# Designing a minibinder against a PTS EIIB domain

How does a small helical protein grip a surface that offers so few large side chains to hold? The site considered here, on a PTS EIIB type-1 domain-containing protein from Pasteurellaceae, mixes glycine, alanine and proline with larger hydrophobic residues and a few polar and charged groups. A binder has to cover the nonpolar parts without crowding them or stranding a charge away from water.

Target sequence: MFGLFKKTTKTESNETLPIDPADLLKALGGEGNIEQISSCITRLRAKLKDLSKVDSEALKTLGAAEVVNVSSGVQAIFGPLSADYAQALNKLLTKE

Starting binder, 87 residues: SKEEALEIVETIIELLKSMKADSEEAIEIFKNFAKMLKGILKEVPGLEKDEILKKAFKMLDKIDDNPQDKKDILKFIALKLKKKIKQ

A model of the two together, with the target as the first chain:
């Protein structure tokens, strides 16, 4: 029981993402549109069911330098934020 | 000046759109772009305080062996600088 309270303690403000990860989820076409989220060094990678549901302008407003369409999804150039955003999205997706 | 900084940033963005990352010339050009963007960070007041820009420049310094990753981060930096200068 002792470790559970430490894991639920809120983290410091410098661990707060610049944007709400739910906005990323929405821009990618919603929870049901996502097959897989990963990242490389400079890019958030999303395998998606339906590319027409992607709001590329929303992704750019959220900070993507470019949104690249690939055969099974999109890659958004979030630079240094890419891994953090992938982690945040995967946490949302596992929460269901 | 802000006007000169903005012109440089916009030129780099346009050049990055047209460049392929796989040429030997691209490596030297990207090094020059990195120097120019670092100079703008020092010239325009307040930009050096942006935490996302700080992280992006640190990442740029760590990327030595992947021209595509360098191009990606240079474009991210240039677009972020453009937005901040226009504020």

All structures and binding outcomes here are computed, and none is measured.

At the start, binder helix 3 places Ile52, Lys55, Ala56 and Met59 around target Pro80 and its surroundings. Helix 4 spans target Thr42, Ala65 and the loop from Phe78 to Pro80, and forms salt bridges with target Arg43 and Glu66. Each variant is built on, and compared with, the best design so far, which we call the template.

## Lys17Arg

According to the structural model, Lys17Arg leaves binding essentially unaffected. Binder position 17 lies in helix 1, where neither side chain keeps a contact with the target. The positive charge is conserved, and the template stays as it is.

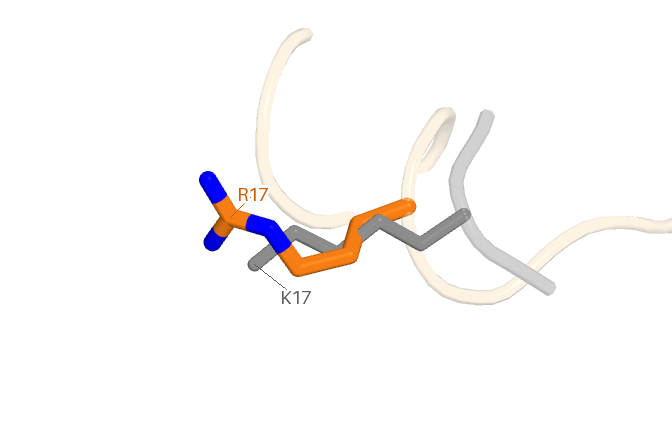
Lys17Arg, with no target residue near enough to draw; close-ups show the old side chain in gray, the new one in orange and target residues in blue. Only one of the repeated predictions is pictured each time, with dashes for its possible hydrogen bonds; the text follows the consensus of the predictions, so the two can differ.

## Ile52Tyr

The Ile52Tyr variant is predicted to perform worse than the template. Binder Ile52, in helix 3, rests against target Pro18 and Leu81. Tyrosine keeps both contacts and adds a hydrogen bond to the backbone of target Thr16. An exposed hydrogen bond often gains little over bonding to water, and here it may not repay the cost of fitting a ring. Isoleucine stays.

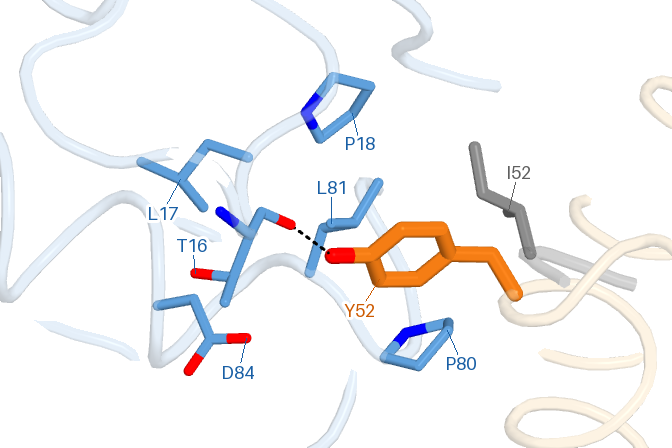
Ile52Tyr with target Thr16, Pro18, Pro80 and Leu81.

## Lys55Tyr

In a word, the prediction for Lys55Tyr is worse. Both side chains lie against target Pro80 from helix 3, and the variant also brings binder Ile73 onto target Thr42. These contacts do not explain the decline, though the lost charge or flexibility of lysine may matter. The mutation is dropped.

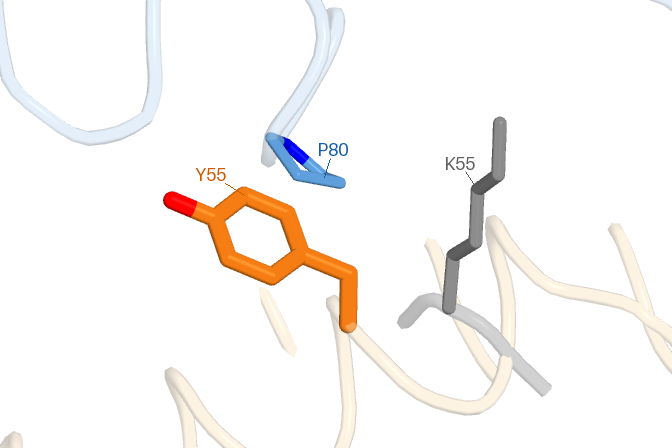
Lys55Tyr with target Pro80.

## Asp69Asn

The model finds binding little changed by Asp69Asn. Binder Asp69, in helix 4, sits against target Thr42, whereas asparagine only grazes Ile41 and Thr42. Neither the negative charge nor close contact seems essential here. The template keeps aspartate.

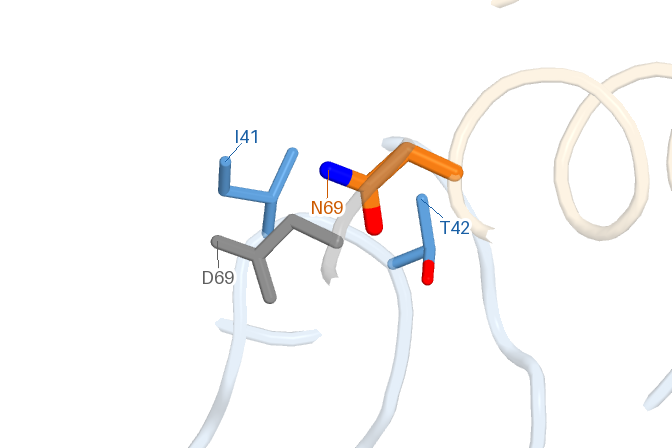
Asp69Asn with target Ile41 and Thr42.

## Ile52Thr

Against the target, Ile52Thr is expected to perform on par with the template. The smaller, more polar threonine still meets target Leu81 but no longer reaches Pro18. That suggests the Pro18 contact contributes little. With no gain, isoleucine remains.

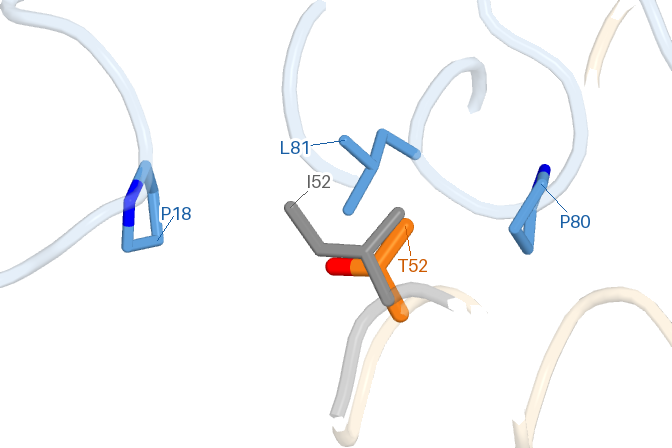
Ile52Thr with target Pro18, Pro80 and Leu81.

## Ile63Leu

The computed verdict on Ile63Leu is neutral. Binder Ile63, in the loop between helices 3 and 4, only brushes target Ile41 and Thr42. Leucine, its isomer, settles against Ile41, but the firmer hydrophobic contact brings no clear benefit and is not adopted.

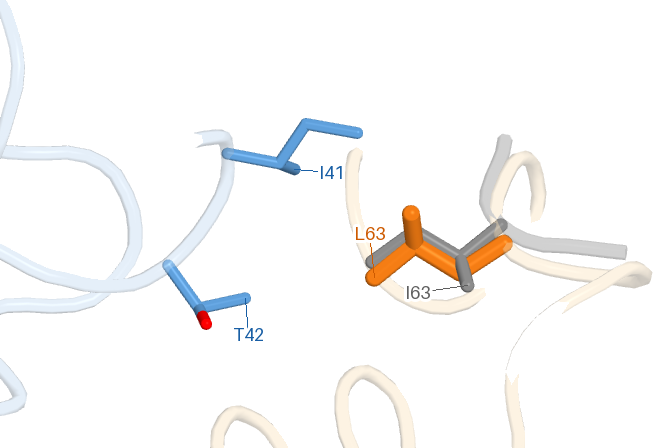
Ile63Leu with target Ile41 and Thr42.

## Ile52Trp

In the model, Ile52Trp decreases binding. Tryptophan retains target Pro18 and Leu81 and extends to Pro80, while binder Ile73 gains contact with target Thr42. As with tyrosine, touching more of the target does not help. Since threonine is tolerated, excess bulk is the likely problem, and the mutation is discarded.

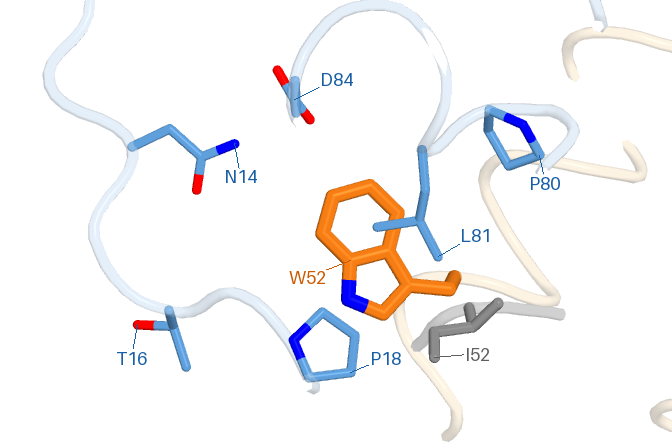
Ile52Trp with target Thr16, Pro18, Pro80, Leu81 and Asp84.

## Glu43Ser

The Glu43Ser variant is predicted to outperform the template. Binder position 43 is in helix 2, and neither glutamate nor serine makes a lasting contact with the target, so the contacts offer no explanation. An indirect effect on the binder's fold or overall charge is possible. Ser43 enters the template.

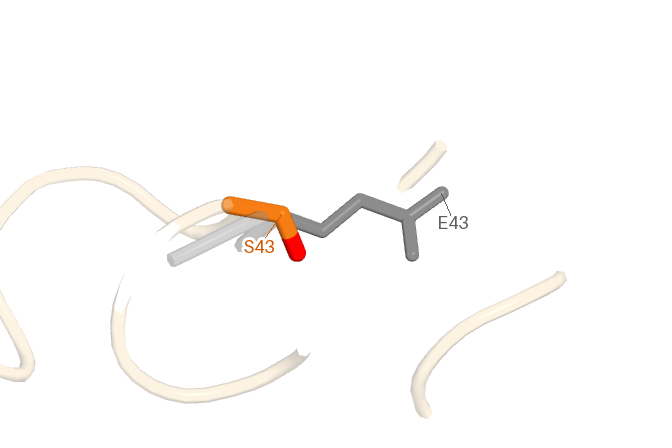
Glu43Ser, with no target residue near enough to draw.

## Ile52Val

Summed up in a word, Ile52Val is predicted to be neutral. Like threonine, valine holds target Leu81 and gives up Pro18. All the tolerated residues here are compact and branched at the beta carbon, so size and shape appear to matter more than polarity. Ile52 is retained.

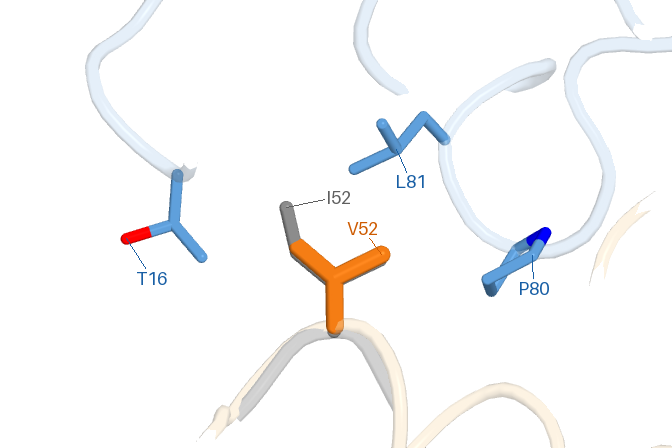
Ile52Val with target Thr16, Pro80 and Leu81, the old binder laid onto the new pose.

## Phe76Asn

According to the model, Phe76Asn sharply decreases binding. Binder Phe76, in helix 4, covers target Ala65, Phe78, Gly79 and Pro80. Glycine has no side chain, which lets a flat ring lie close to the backbone. With a small polar amide in its place, the binder cannot be positioned reliably, so no new contacts can be described. The ring looks like an anchor, and it stays.

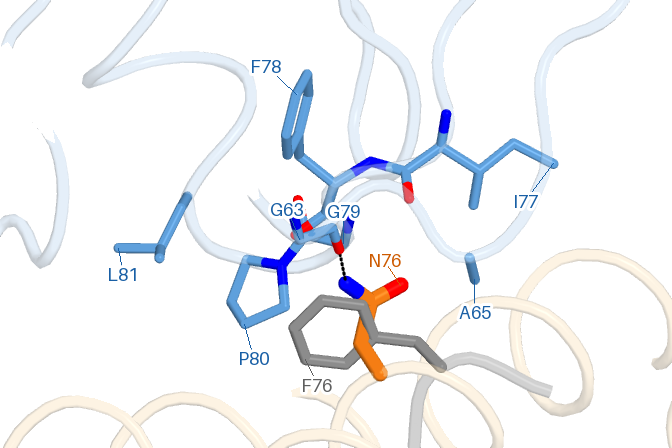
Phe76Asn with target Ala65, Phe78, Gly79 and Pro80.

## Met59Trp

The Met59Trp variant performs far worse than the template in the prediction. Binder Met59, in helix 3, touches target Ile41, Gly79 and Pro80. Tryptophan keeps Ile41 and Pro80 but loses Gly79, while binder Ile73 gains contact with target Thr42 and Gly79. A rigid indole probably cannot fit where the slender methionine chain does. Met59 is kept.

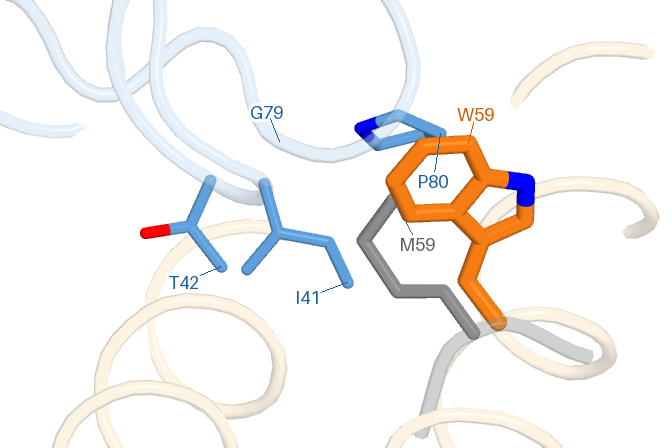
Met59Trp with target Ile41, Thr42, Gly79 and Pro80.

## Leu79Lys

For Leu79Lys, the predicted result is neutral. Binder Leu79, in helix 4, leans on target Ala65. Lysine preserves that contact, presumably through its hydrocarbon stem, and adds a hydrogen bond to the Ala65 backbone. The position accepts a charge but gains nothing clear from it, so leucine stays.

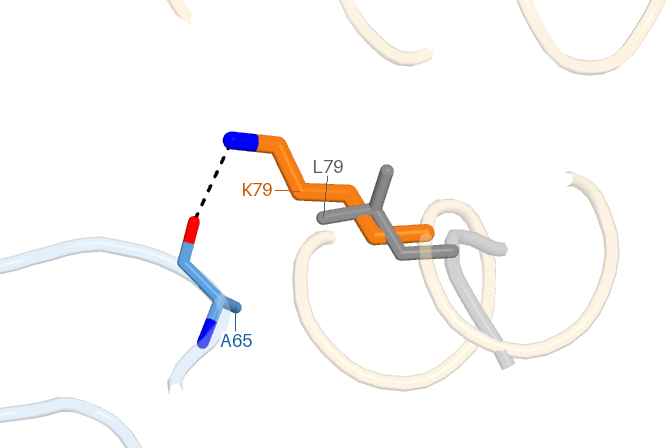
Leu79Lys with target Ala65.

## Ile73Met

The structural model indicates that Ile73Met increases binding. Binder Ile73, in helix 4, only skims target Gly79 and Pro80 in the template. The longer, unbranched methionine lies against both and against Thr42, plausibly filling space that isoleucine cannot.

Neighboring residues adjust as well. Binder Lys55 gains a hydrogen bond to the backbone of target Pro80, and binder Met59 loses contact with target Ile41 and Gly79. The benefit may come from this whole rearrangement. Met73 joins Ser43 in the template.

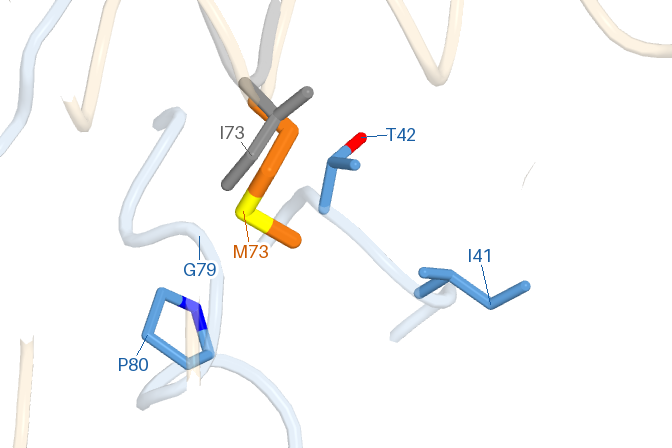
Ile73Met with target Ile41, Thr42, Gly79 and Pro80.

## Asp69Gln

Against the target, Asp69Gln is computed to match the template. The longer glutamine keeps the contact with target Thr42 and extends to Ile41. Together with asparagine, this suggests that position 69 tolerates modest changes in length and charge. The template is unchanged.

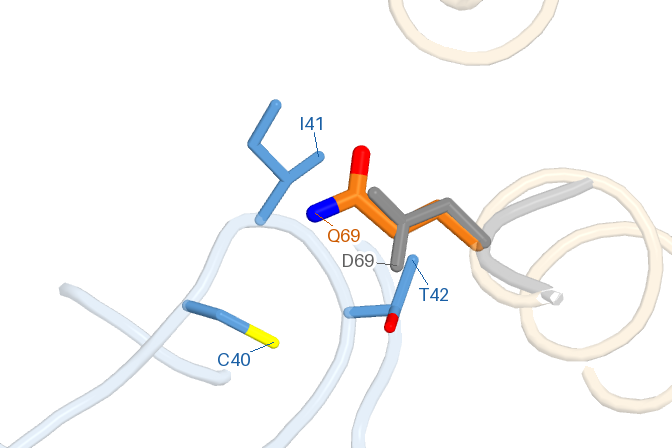
Asp69Gln with target Cys40, Ile41 and Thr42.

## Phe76Met

The prediction for Phe76Met is simply much worse. Methionine retains target Ala65 but loses Phe78, Gly79 and Pro80, and binder Ile52 comes away from target Leu81. Hydrophobicity alone is apparently not enough. Both replacements point to a need for the broad aromatic face of Phe76, which remains.

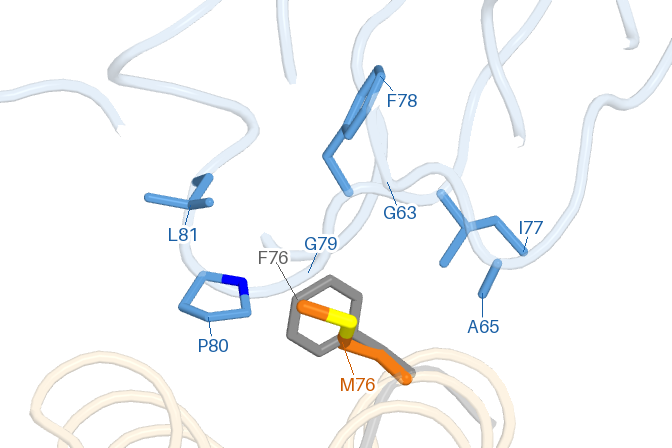
Phe76Met with target Ala65, Phe78, Gly79 and Pro80.

## Ile63Trp

Modelled binding decreases with Ile63Trp. In the current template, binder Ile63 rests on target Ile41. Tryptophan does too, but the hydrogen bond from binder Lys55 to the target Pro80 backbone disappears. Because leucine was tolerated on an earlier template, the larger ring may be nudging the binder out of position. Isoleucine is kept.

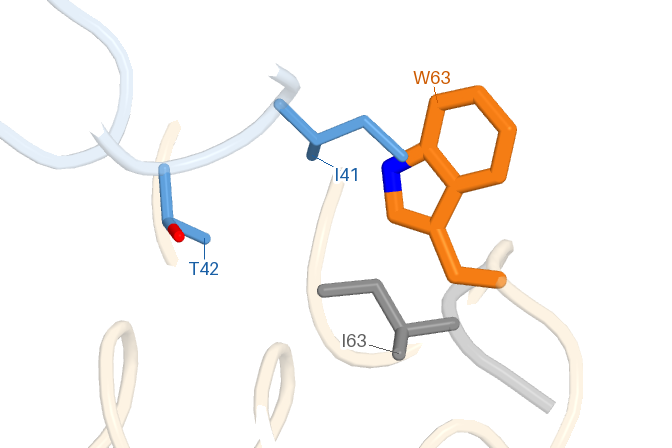
Ile63Trp with target Ile41 and Thr42.

## Lys75Leu

The Lys75Leu variant is expected to perform better than the template. Binder Lys75, in helix 4, forms a salt bridge with target Glu66, which leucine trades for a nonpolar contact with Ala65. An exposed salt bridge competes with water and restrains a flexible side chain, so covering the alanine may be worth more. Leucine also suits a helix well. Leu75 is carried forward.

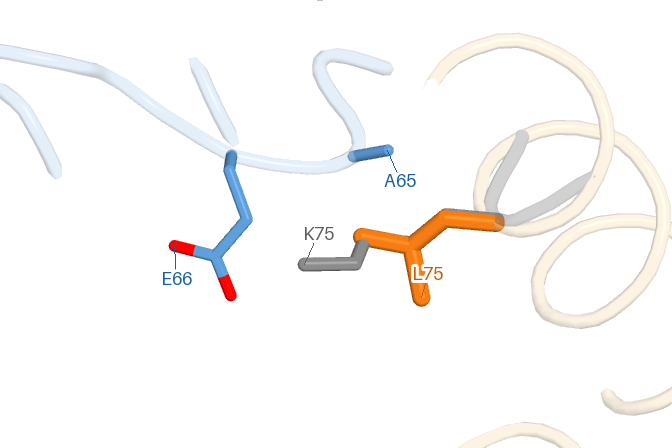
Lys75Leu with target Ala65 and Glu66.

## Asp72Asn

In a word, Asp72Asn is predicted to be worse. Binder Asp72, in helix 4, hydrogen-bonds to target Thr42, sits against Thr42 and Ile77, and forms a salt bridge with Arg43. Asparagine keeps all but the salt bridge, and binder Asp69 gains a hydrogen bond to Thr42. Since the shape hardly changes, the missing charge is the likely cause. Unlike the bridge to Glu66, this one seems worth keeping, and Asp72 stays.

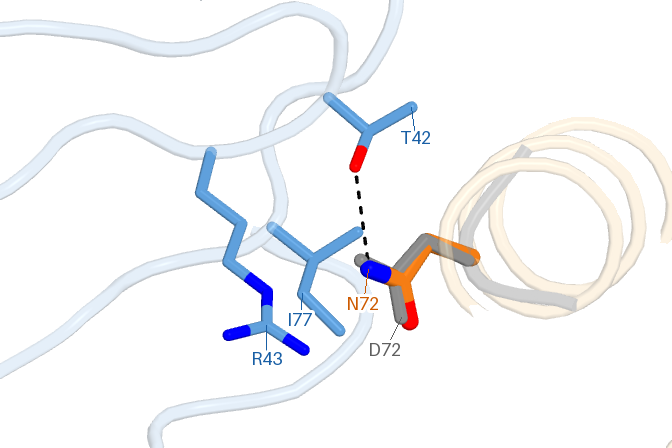
Asp72Asn with target Thr42, Arg43 and Ile77.

## The resulting design

The best design overall is Glu43Ser + Ile73Met + Lys75Leu. It is predicted to bind far better than the starting design, and its interface is modelled with confidence. In this complex, binder Lys55 also forms a salt bridge with target Asp84, and Leu75 and Leu79 cover target Ala65, which Phe76 no longer touches.

Final sequence: SKEEALEIVETIIELLKSMKADSEEAIEIFKNFAKMLKGILKSVPGLEKDEILKKAFKMLDKIDDNPQDKKDMLLFIALKLKKKIKQ

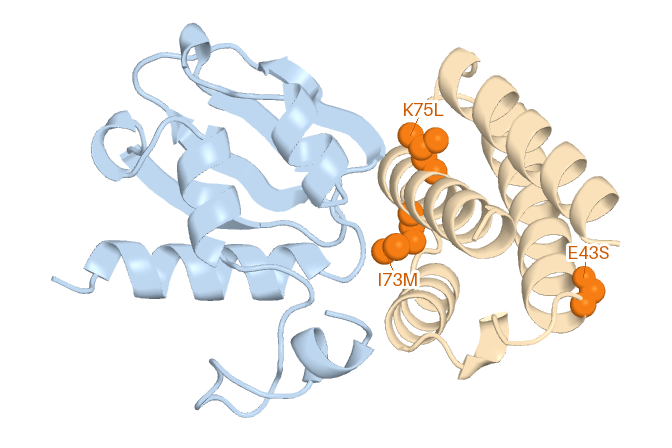
The whole final complex, with the target in pale blue, the binder in pale orange and the side chains that differ from the start as orange spheres.

## What this target wants from a binder

The predictions favor close, well-shaped nonpolar cover for the target loop from Phe78 to Pro80. Binder position 76 calls for the ring of phenylalanine, flanked by flexible methionines at 59 and 73, with leucine at 75 over target Ala65. They also favor a negative charge at binder position 72, facing target Arg43, and lysine over tyrosine at 55, beside target Pro80 and Asp84. Away from the interface, serine is preferred to glutamate at binder position 43, for reasons that remain unclear.

The margins are more forgiving. Binder position 52 accepts compact branched residues, 63 isoleucine or leucine, 69 aspartate or an amide, and 79 leucine or lysine. The models argue against removing the ring at 76, neutralizing 72, or introducing large aromatic side chains at 52, 55, 59 and 63, even when they add contacts.